Designing a nanobody against a STAS/SEC14 domain

The target, a STAS/SEC14 domain-containing protein from a BD1-7 clade bacterium: MLVKIDLGIADNLAYSWSGRISEDDMLRVLTDIRNATADDRKISFYQEIHSFDGIELDALVEKIRLLFDISIRHFKTIVLVTDKKWMHKLALIEDRLFQNVSIQCFSSDKKADAHAFIKAQ

The starting nanobody: QVQLQESGGGLVQPGGSLRLSCTASESILSLSIMGWYRQISGKERELVARIFIGDGDTDYSDSVKGRFTITRDNTKNTVYLQMNSLKRGDTAVYYCNAVRSFILFLDEIWGQGTQVTVSS

Co-folded model of the target and the binder:
Amino acid sequence: MLVKIDLGIADNLAYSWSGRISEDDMLRVLTDIRNATADDRKISFYQEIHSFDGIELDALVEKIRLLFDISIRHFKTIVLVTDKKWMHKLALIEDRLFQNVSIQCFSSDKKADAHAFIKAQ
Amino acid sequence: QVQLQESGGGLVQPGGSLRLSCTASESILSLSIMGWYRQISGKERELVARIFIGDGDTDYSDSVKGRFTITRDNTKNTVYLQMNSLKRGDTAVYYCNAVRSFILFLDEIWGQGTQVTVSS
Repeated sequence: MLVKIDLGIADNLAYSWSGRISEDDMLRVLTDIRNATADDRKISFYQEIHSFDGIELDALVEKIRLLFDISIRHFKTIVLVTDKKWMHKLALIEDRLFQNVSIQCFSSDKKADAHAFIKAQ
Repeated sequence: QVQLQESGGGLVQPGGSLRLSCTASESILSLSIMGWYRQISGKERELVARIFIGDGDTDYSDSVKGRFTITRDNTKNTVYLQMNSLKRGDTAVYYCNAVRSFILFLDEIWGQGTQVTVSS
């Protein structure tokens, strides 16, 4: 289930994710990214992950992945809020790999810190 | 589309060993995590072991620590689960799992599963 959040920040997209993530959910997010990054504008991206039951991406998986790869250079800051330790580990790895993007992960009890961080960017 | 193919399941006596293999249809260097989950009859699927492709770090459930070892061979696009000192409680369907992450946009892939049976 996907819920769009308004953090009151310019050039920002924010979402809350729970349960199973559908192909339609991913297409909605990609459409929002395309619209928000028009004219080579860079954005910040915020995600809360409350639970993760996997992704069901069948016929359009490769198309969705390609659209994400094309959009990656339009991100300046990515914030993830989750209690999953393996997601915190991935955030550290990817922050080192993608030097033009700031990637940071916060636990759910640090949600206010996550909001403060992305607003300061 | 990445596909995962498992092999190596079967029947084994308690105290015995098996090695599971999971081969990806693409380079595993394009993946973020590979690992093994299992489903014991009547229970939910649970983590067994995972390996983070980027730095080689591993994670194990408490129930298998010291008995199971996850390894990889990047040249064969394969991840292995060496299962030693098997117990009847290890009887389950074992699933290979992979995660591809693009700036924390997650894509998850599952194998078909392979049966491991530990019987006296």

The site is largely hydrophobic, formed by target helices and neighbouring strands and loops. The binder's CDR1 and CDR2 meet the target helix bearing W86, K89 and L90, while CDR3 reaches target F45, F68 and F75. Numbering is sequential along each chain, with no antibody scheme. All structures and effects on binding are a model's predictions, not measurements.

Replacements always refer to the binder, and each mutant is compared with the baseline, the best design so far.

Mutant 1. What is the verdict on S32I with D107L? Prediction: unfavourable, with much weaker binding. In the baseline, CDR1's S32 grazes target L90 and CDR3's D107 forms a salt bridge with target R65. Leucine cannot supply that charge, but the mutant has no reliable pose, so the cause stays open.

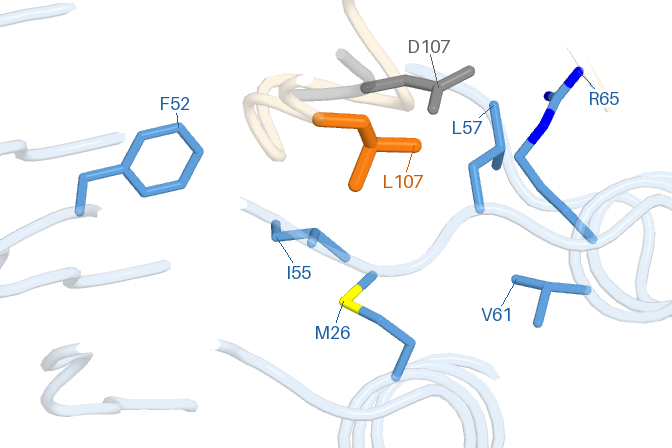
D107L near target L57, V61 and R65, with the old side chain gray, the new one orange and target residues blue. Each close-up shows one of several predicted models, with close polar atoms joined by dashes; a bond that most other predictions lack is treated as absent in the text.

Mutant 2. Do F52Y and F102N make the binder stick better? Prediction: yes, binding improves. In CDR2, Y52 keeps target K89 and I93 but loses W86 and L90. In CDR3, packing against target F68 and D69 gives way to hydrogen bonds from N102 to D69 and the F68 backbone, suggesting that this loop welcomes a polar partner. The pose also shifts, so neither replacement earns sole credit. Both enter the baseline.

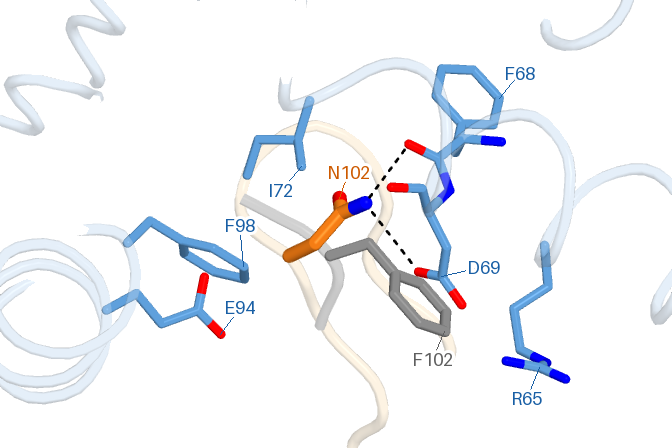
F102N beside target F68, D69 and I72.

Mutant 3. Is it true that I103L binds more poorly than the baseline? Prediction: no, it binds more strongly. This CDR3 residue keeps its backbone hydrogen bond to target Q47 and its packing on target A91, E94 and I103. It gains target L90, while losing I78 and a backbone bond to E94. Leucine branches farther from the backbone, which may fit this pocket better. I103L is carried forward.

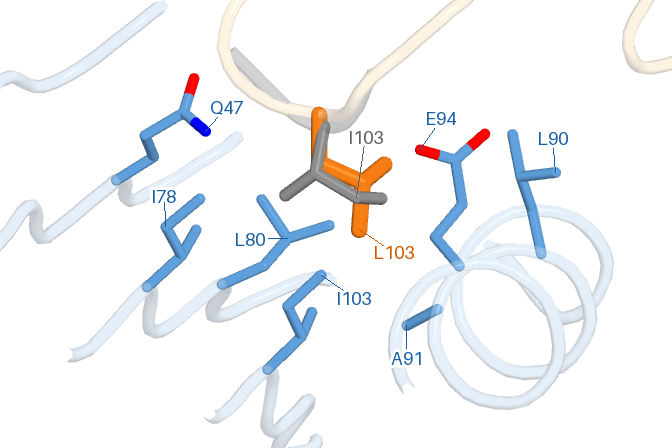
I103L among target Q47, L90, A91, E94 and I103.

Mutant 4. Is it correct that R100D with F105T outperforms the baseline? Prediction: incorrect, it falls far short. In the baseline's CDR3, R100 pairs with target E62, and F105 nestles among target M26, L57, I64, R65 and F68. The mutant cannot be placed confidently. Reversing the charge or shrinking the hydrophobic ring could each be responsible.

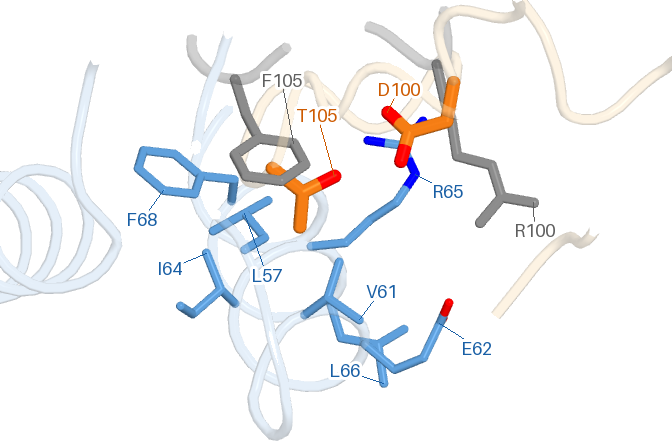
F105T and R100D laid onto the baseline pose, near target E62, I64, R65 and F68.

Mutant 5. Do S32G, D55G and L103S reduce binding? Prediction: yes, sharply. The glycines remove side chains that touch target L90 and I93, and serine is a small, polar substitute for the leucine against target L90 and A91. Lost packing is a plausible cause, though no trustworthy pose emerges to confirm it.

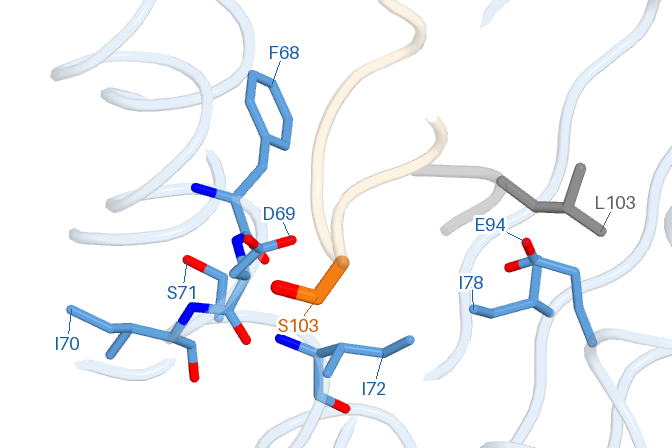
L103S laid onto the baseline pose, near target I72, I78 and E94.

Mutant 6. Would D59E, S101H and D107V tighten or loosen the grip? Prediction: loosen it greatly. H101 gains a hydrogen bond to target E94, and V107 packs on target I55 and L57, where their predecessors make only glancing contacts. However, CDR2's salt bridge from position 59 to target K89 disappears, as does binder N102's bond to the target F68 backbone. These losses may outweigh the gains.

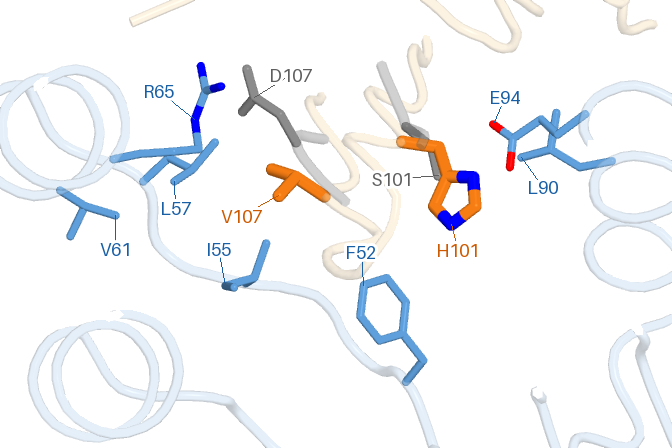
S101H and D107V with target I55, L57, L90 and E94.

Mutant 7. How should we judge E108S? Prediction: strongly unfavourable for binding. CDR3's E108 only brushes target F52 and G54, whereas serine makes a backbone hydrogen bond with target I55. Elsewhere, binder D59 loses its salt bridge to target K89, and binder R100 leaves target R65. The local contacts do not explain so large a drop.

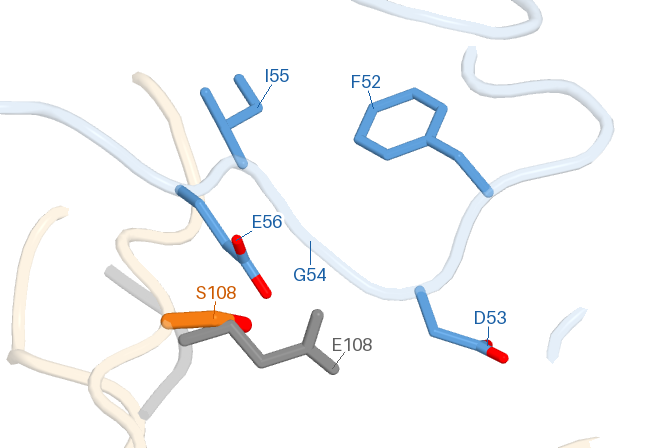
E108S beside target F52, G54 and I55.

Mutant 8. Do Y52F and N102I help the binder hold on? Prediction: no, binding worsens. Position 52 still lies on target W86 and K89, exchanging I93 for L90. Isoleucine at 102 gives up the hydrogen bonds to target F68 and D69, and its backbone bonds to target E94 in a shifted pose. This fits a preference for asparagine, although the effects are not separated.

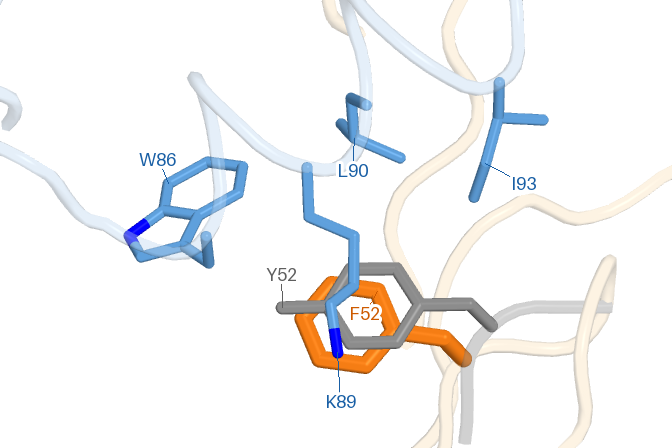
Y52F against target W86, K89, L90 and I93.

Mutant 9. Does the combination of I33A, L106F and D107L bind more poorly than the baseline? Prediction: no, it binds more strongly. In CDR1, alanine relinquishes target W86. The pose shifts, and position 106 moves from target F52 to I49, L80, W86 and M87. L107 packs on target L57, I64 and F68, where aspartate has little contact. Fuller hydrophobic burial probably helps, and all three are kept. D107L also appears in mutant 1, so its surroundings seem to matter.

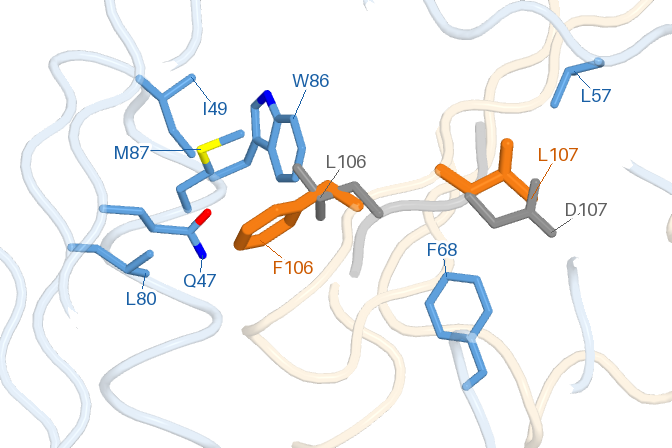
L106F and D107L among target I49, L57, F68, L80, W86 and M87.

Mutant 10. Can we say that Y52F, R100Q and F105Y outperform the baseline? Prediction: no, they underperform. Position 52 keeps its partners, while position 100 loses its packing on target F68. Y105 abandons target M26, V29, L30, I33 and L67, turning toward R65 and hydrogen-bonding to D69. Its hydroxyl may be unwelcome in that nonpolar pocket.

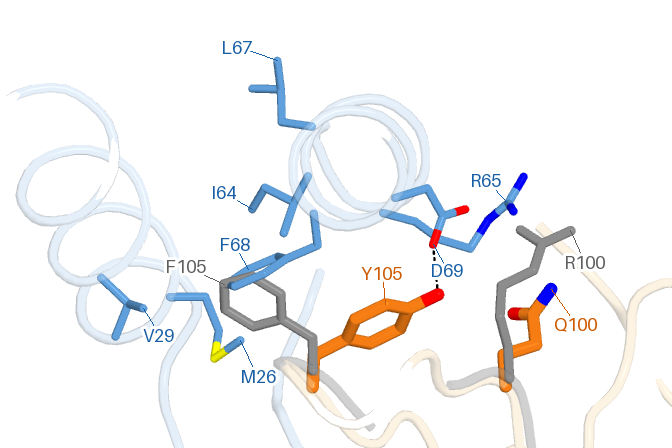
F105Y and R100Q with target M26, V29, R65, F68 and D69.

Mutant 11. Do Y52F, D57S and F106L weaken binding? Prediction: yes, by a wide margin. Position 52 again keeps its contacts. In CDR2, S57 trades a salt bridge with target K89 for a hydrogen bond. Leucine at 106 retains target M87 but loses I49, L80 and W86. Weaker charge pairing and an emptier pocket may both contribute.

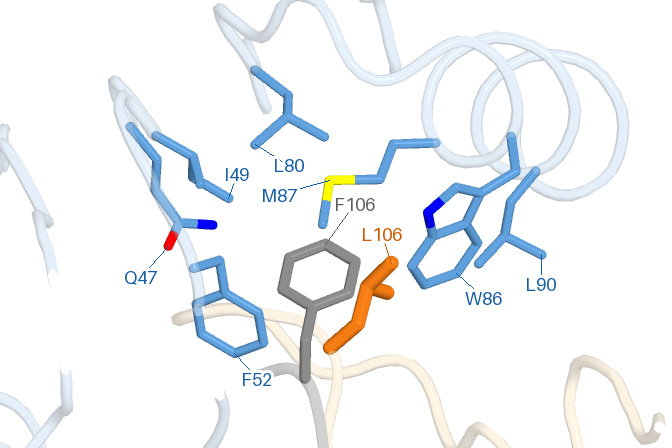
F106L near target I49, L80, W86 and M87.

Mutant 12. Would D59W, L104I and L107I make the grip tighter or looser? Prediction: much looser. Tryptophan forfeits the salt bridge with target K85 and finds no steady partner. As the pose shifts, CDR3 position 104 leaves target F45, I70, I72 and F75 and merely rests on Q47. Position 107 exchanges target L57, I64 and F68 for V61. Isoleucine is as hydrophobic as leucine, so shape may matter here.

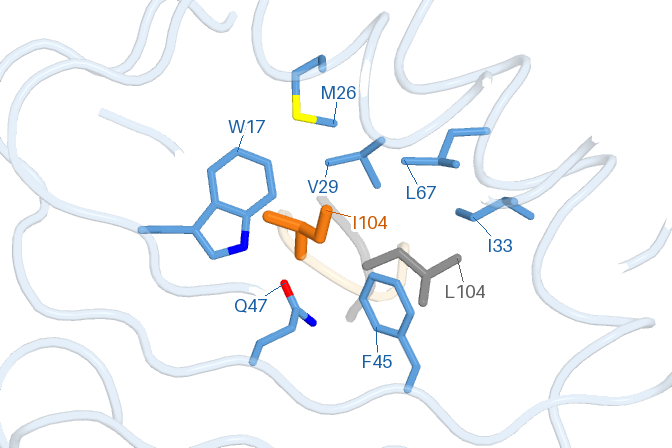
L104I near target F45 and Q47.

Mutant 13. What is the verdict on V99I? Prediction: neutral, with binding about unchanged. Both side chains at this CDR3 position rest on target W86, and the extra carbon finds no new partner. The baseline keeps valine.

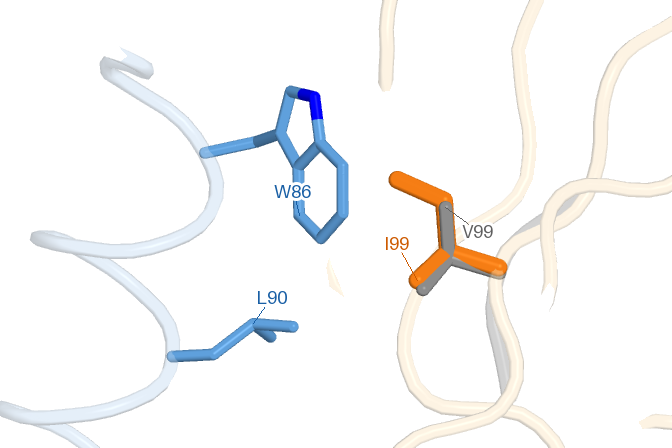
V99I beside target W86 and L90.

Mutant 14. Do D55Y and F106L make the binder stick better? Prediction: no, binding is far worse. In the baseline, D55 forms salt bridges with target K89 and R96, and F106 sits among target I49, L80, W86 and M87. The mutant lacks a dependable pose. As in mutant 11, removing the ring at 106 is suspect, but a charge is lost along with it.

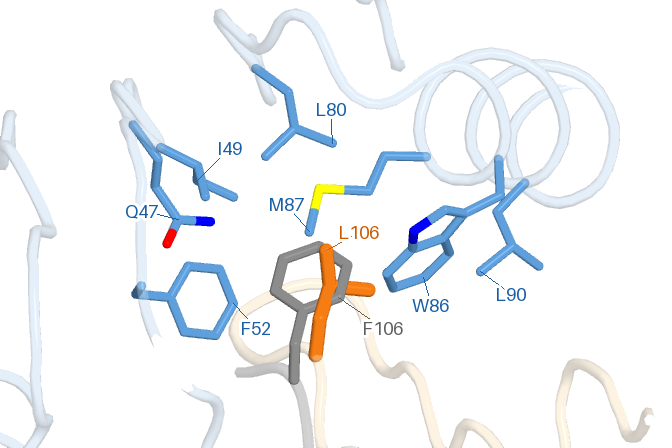
F106L with target I49, L80, W86 and M87.

Mutant 15. Is it true that S32K, R100W and L103N bind more poorly than the baseline? Prediction: yes, much more poorly. K32 adds a salt bridge to target E94, but W100 loses target F68 and hardly reaches I64. N103 loses target L90, A91 and I103, plus the backbone bond to Q47. As with serine in mutant 5, a polar residue seems ill suited to this pocket.

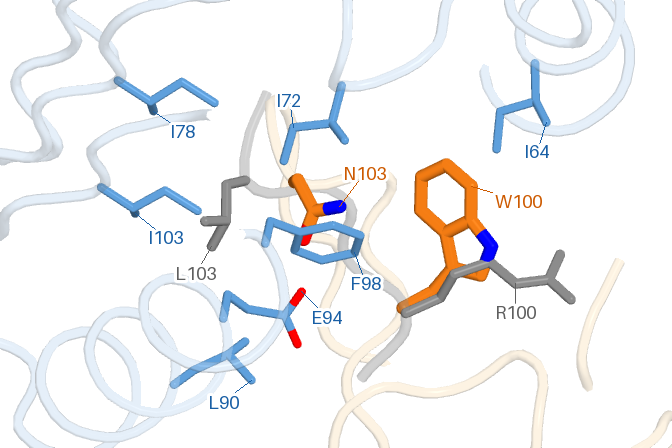
L103N and R100W near target I64, I72, L90, E94 and I103.

The best design is mutant 9, carrying I33A, F52Y, F102N, I103L, L106F and D107L. It has a confidently modelled interface and is predicted to bind far better than the start.

Its sequence: QVQLQESGGGLVQPGGSLRLSCTASESILSLSAMGWYRQISGKERELVARIYIGDGDTDYSDSVKGRFTITRDNTKNTVYLQMNSLKRGDTAVYYCNAVRSNLLFFLEIWGQGTQVTVSS

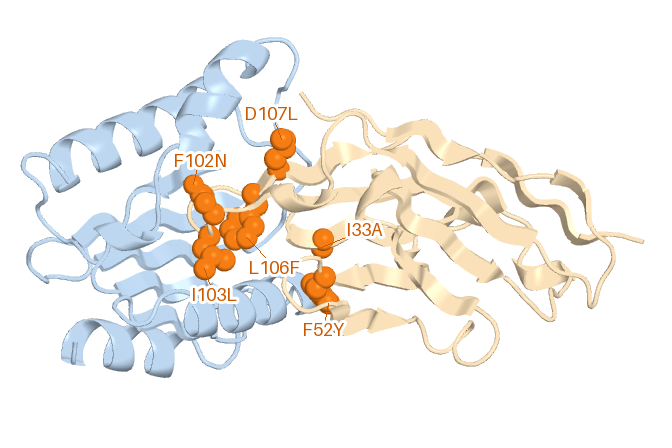
The final complex, with the target pale blue, the binder pale orange and side chains that differ from the start as orange spheres.

What does this target want? The predictions favor a hydrophobic CDR3 stretch of specific shapes. Binder L103 meets target L90 and A91, and L104 meets target F45 and F75, with both backbones bonded to target Q47. Binder F105 sits by target M26, V29 and L67, F106 by target I49, L80 and W86, and L107 by target L57, I64 and F68.

Around this core, they favor asparagine at binder 102 to bond with the target backbone, tyrosine at 52 along the W86 helix, and aspartates at 55, 57 and 59 facing target K85, K89 and R96. They disfavor polar residues at 103 or 105, shrinking 106, swapping leucine for isoleucine in the core, removing those CDR2 charges, and serine at 108. Most of these preferences come from combined replacements, and only those for leucine over isoleucine at 103 and glutamate over serine at 108 rest on single changes.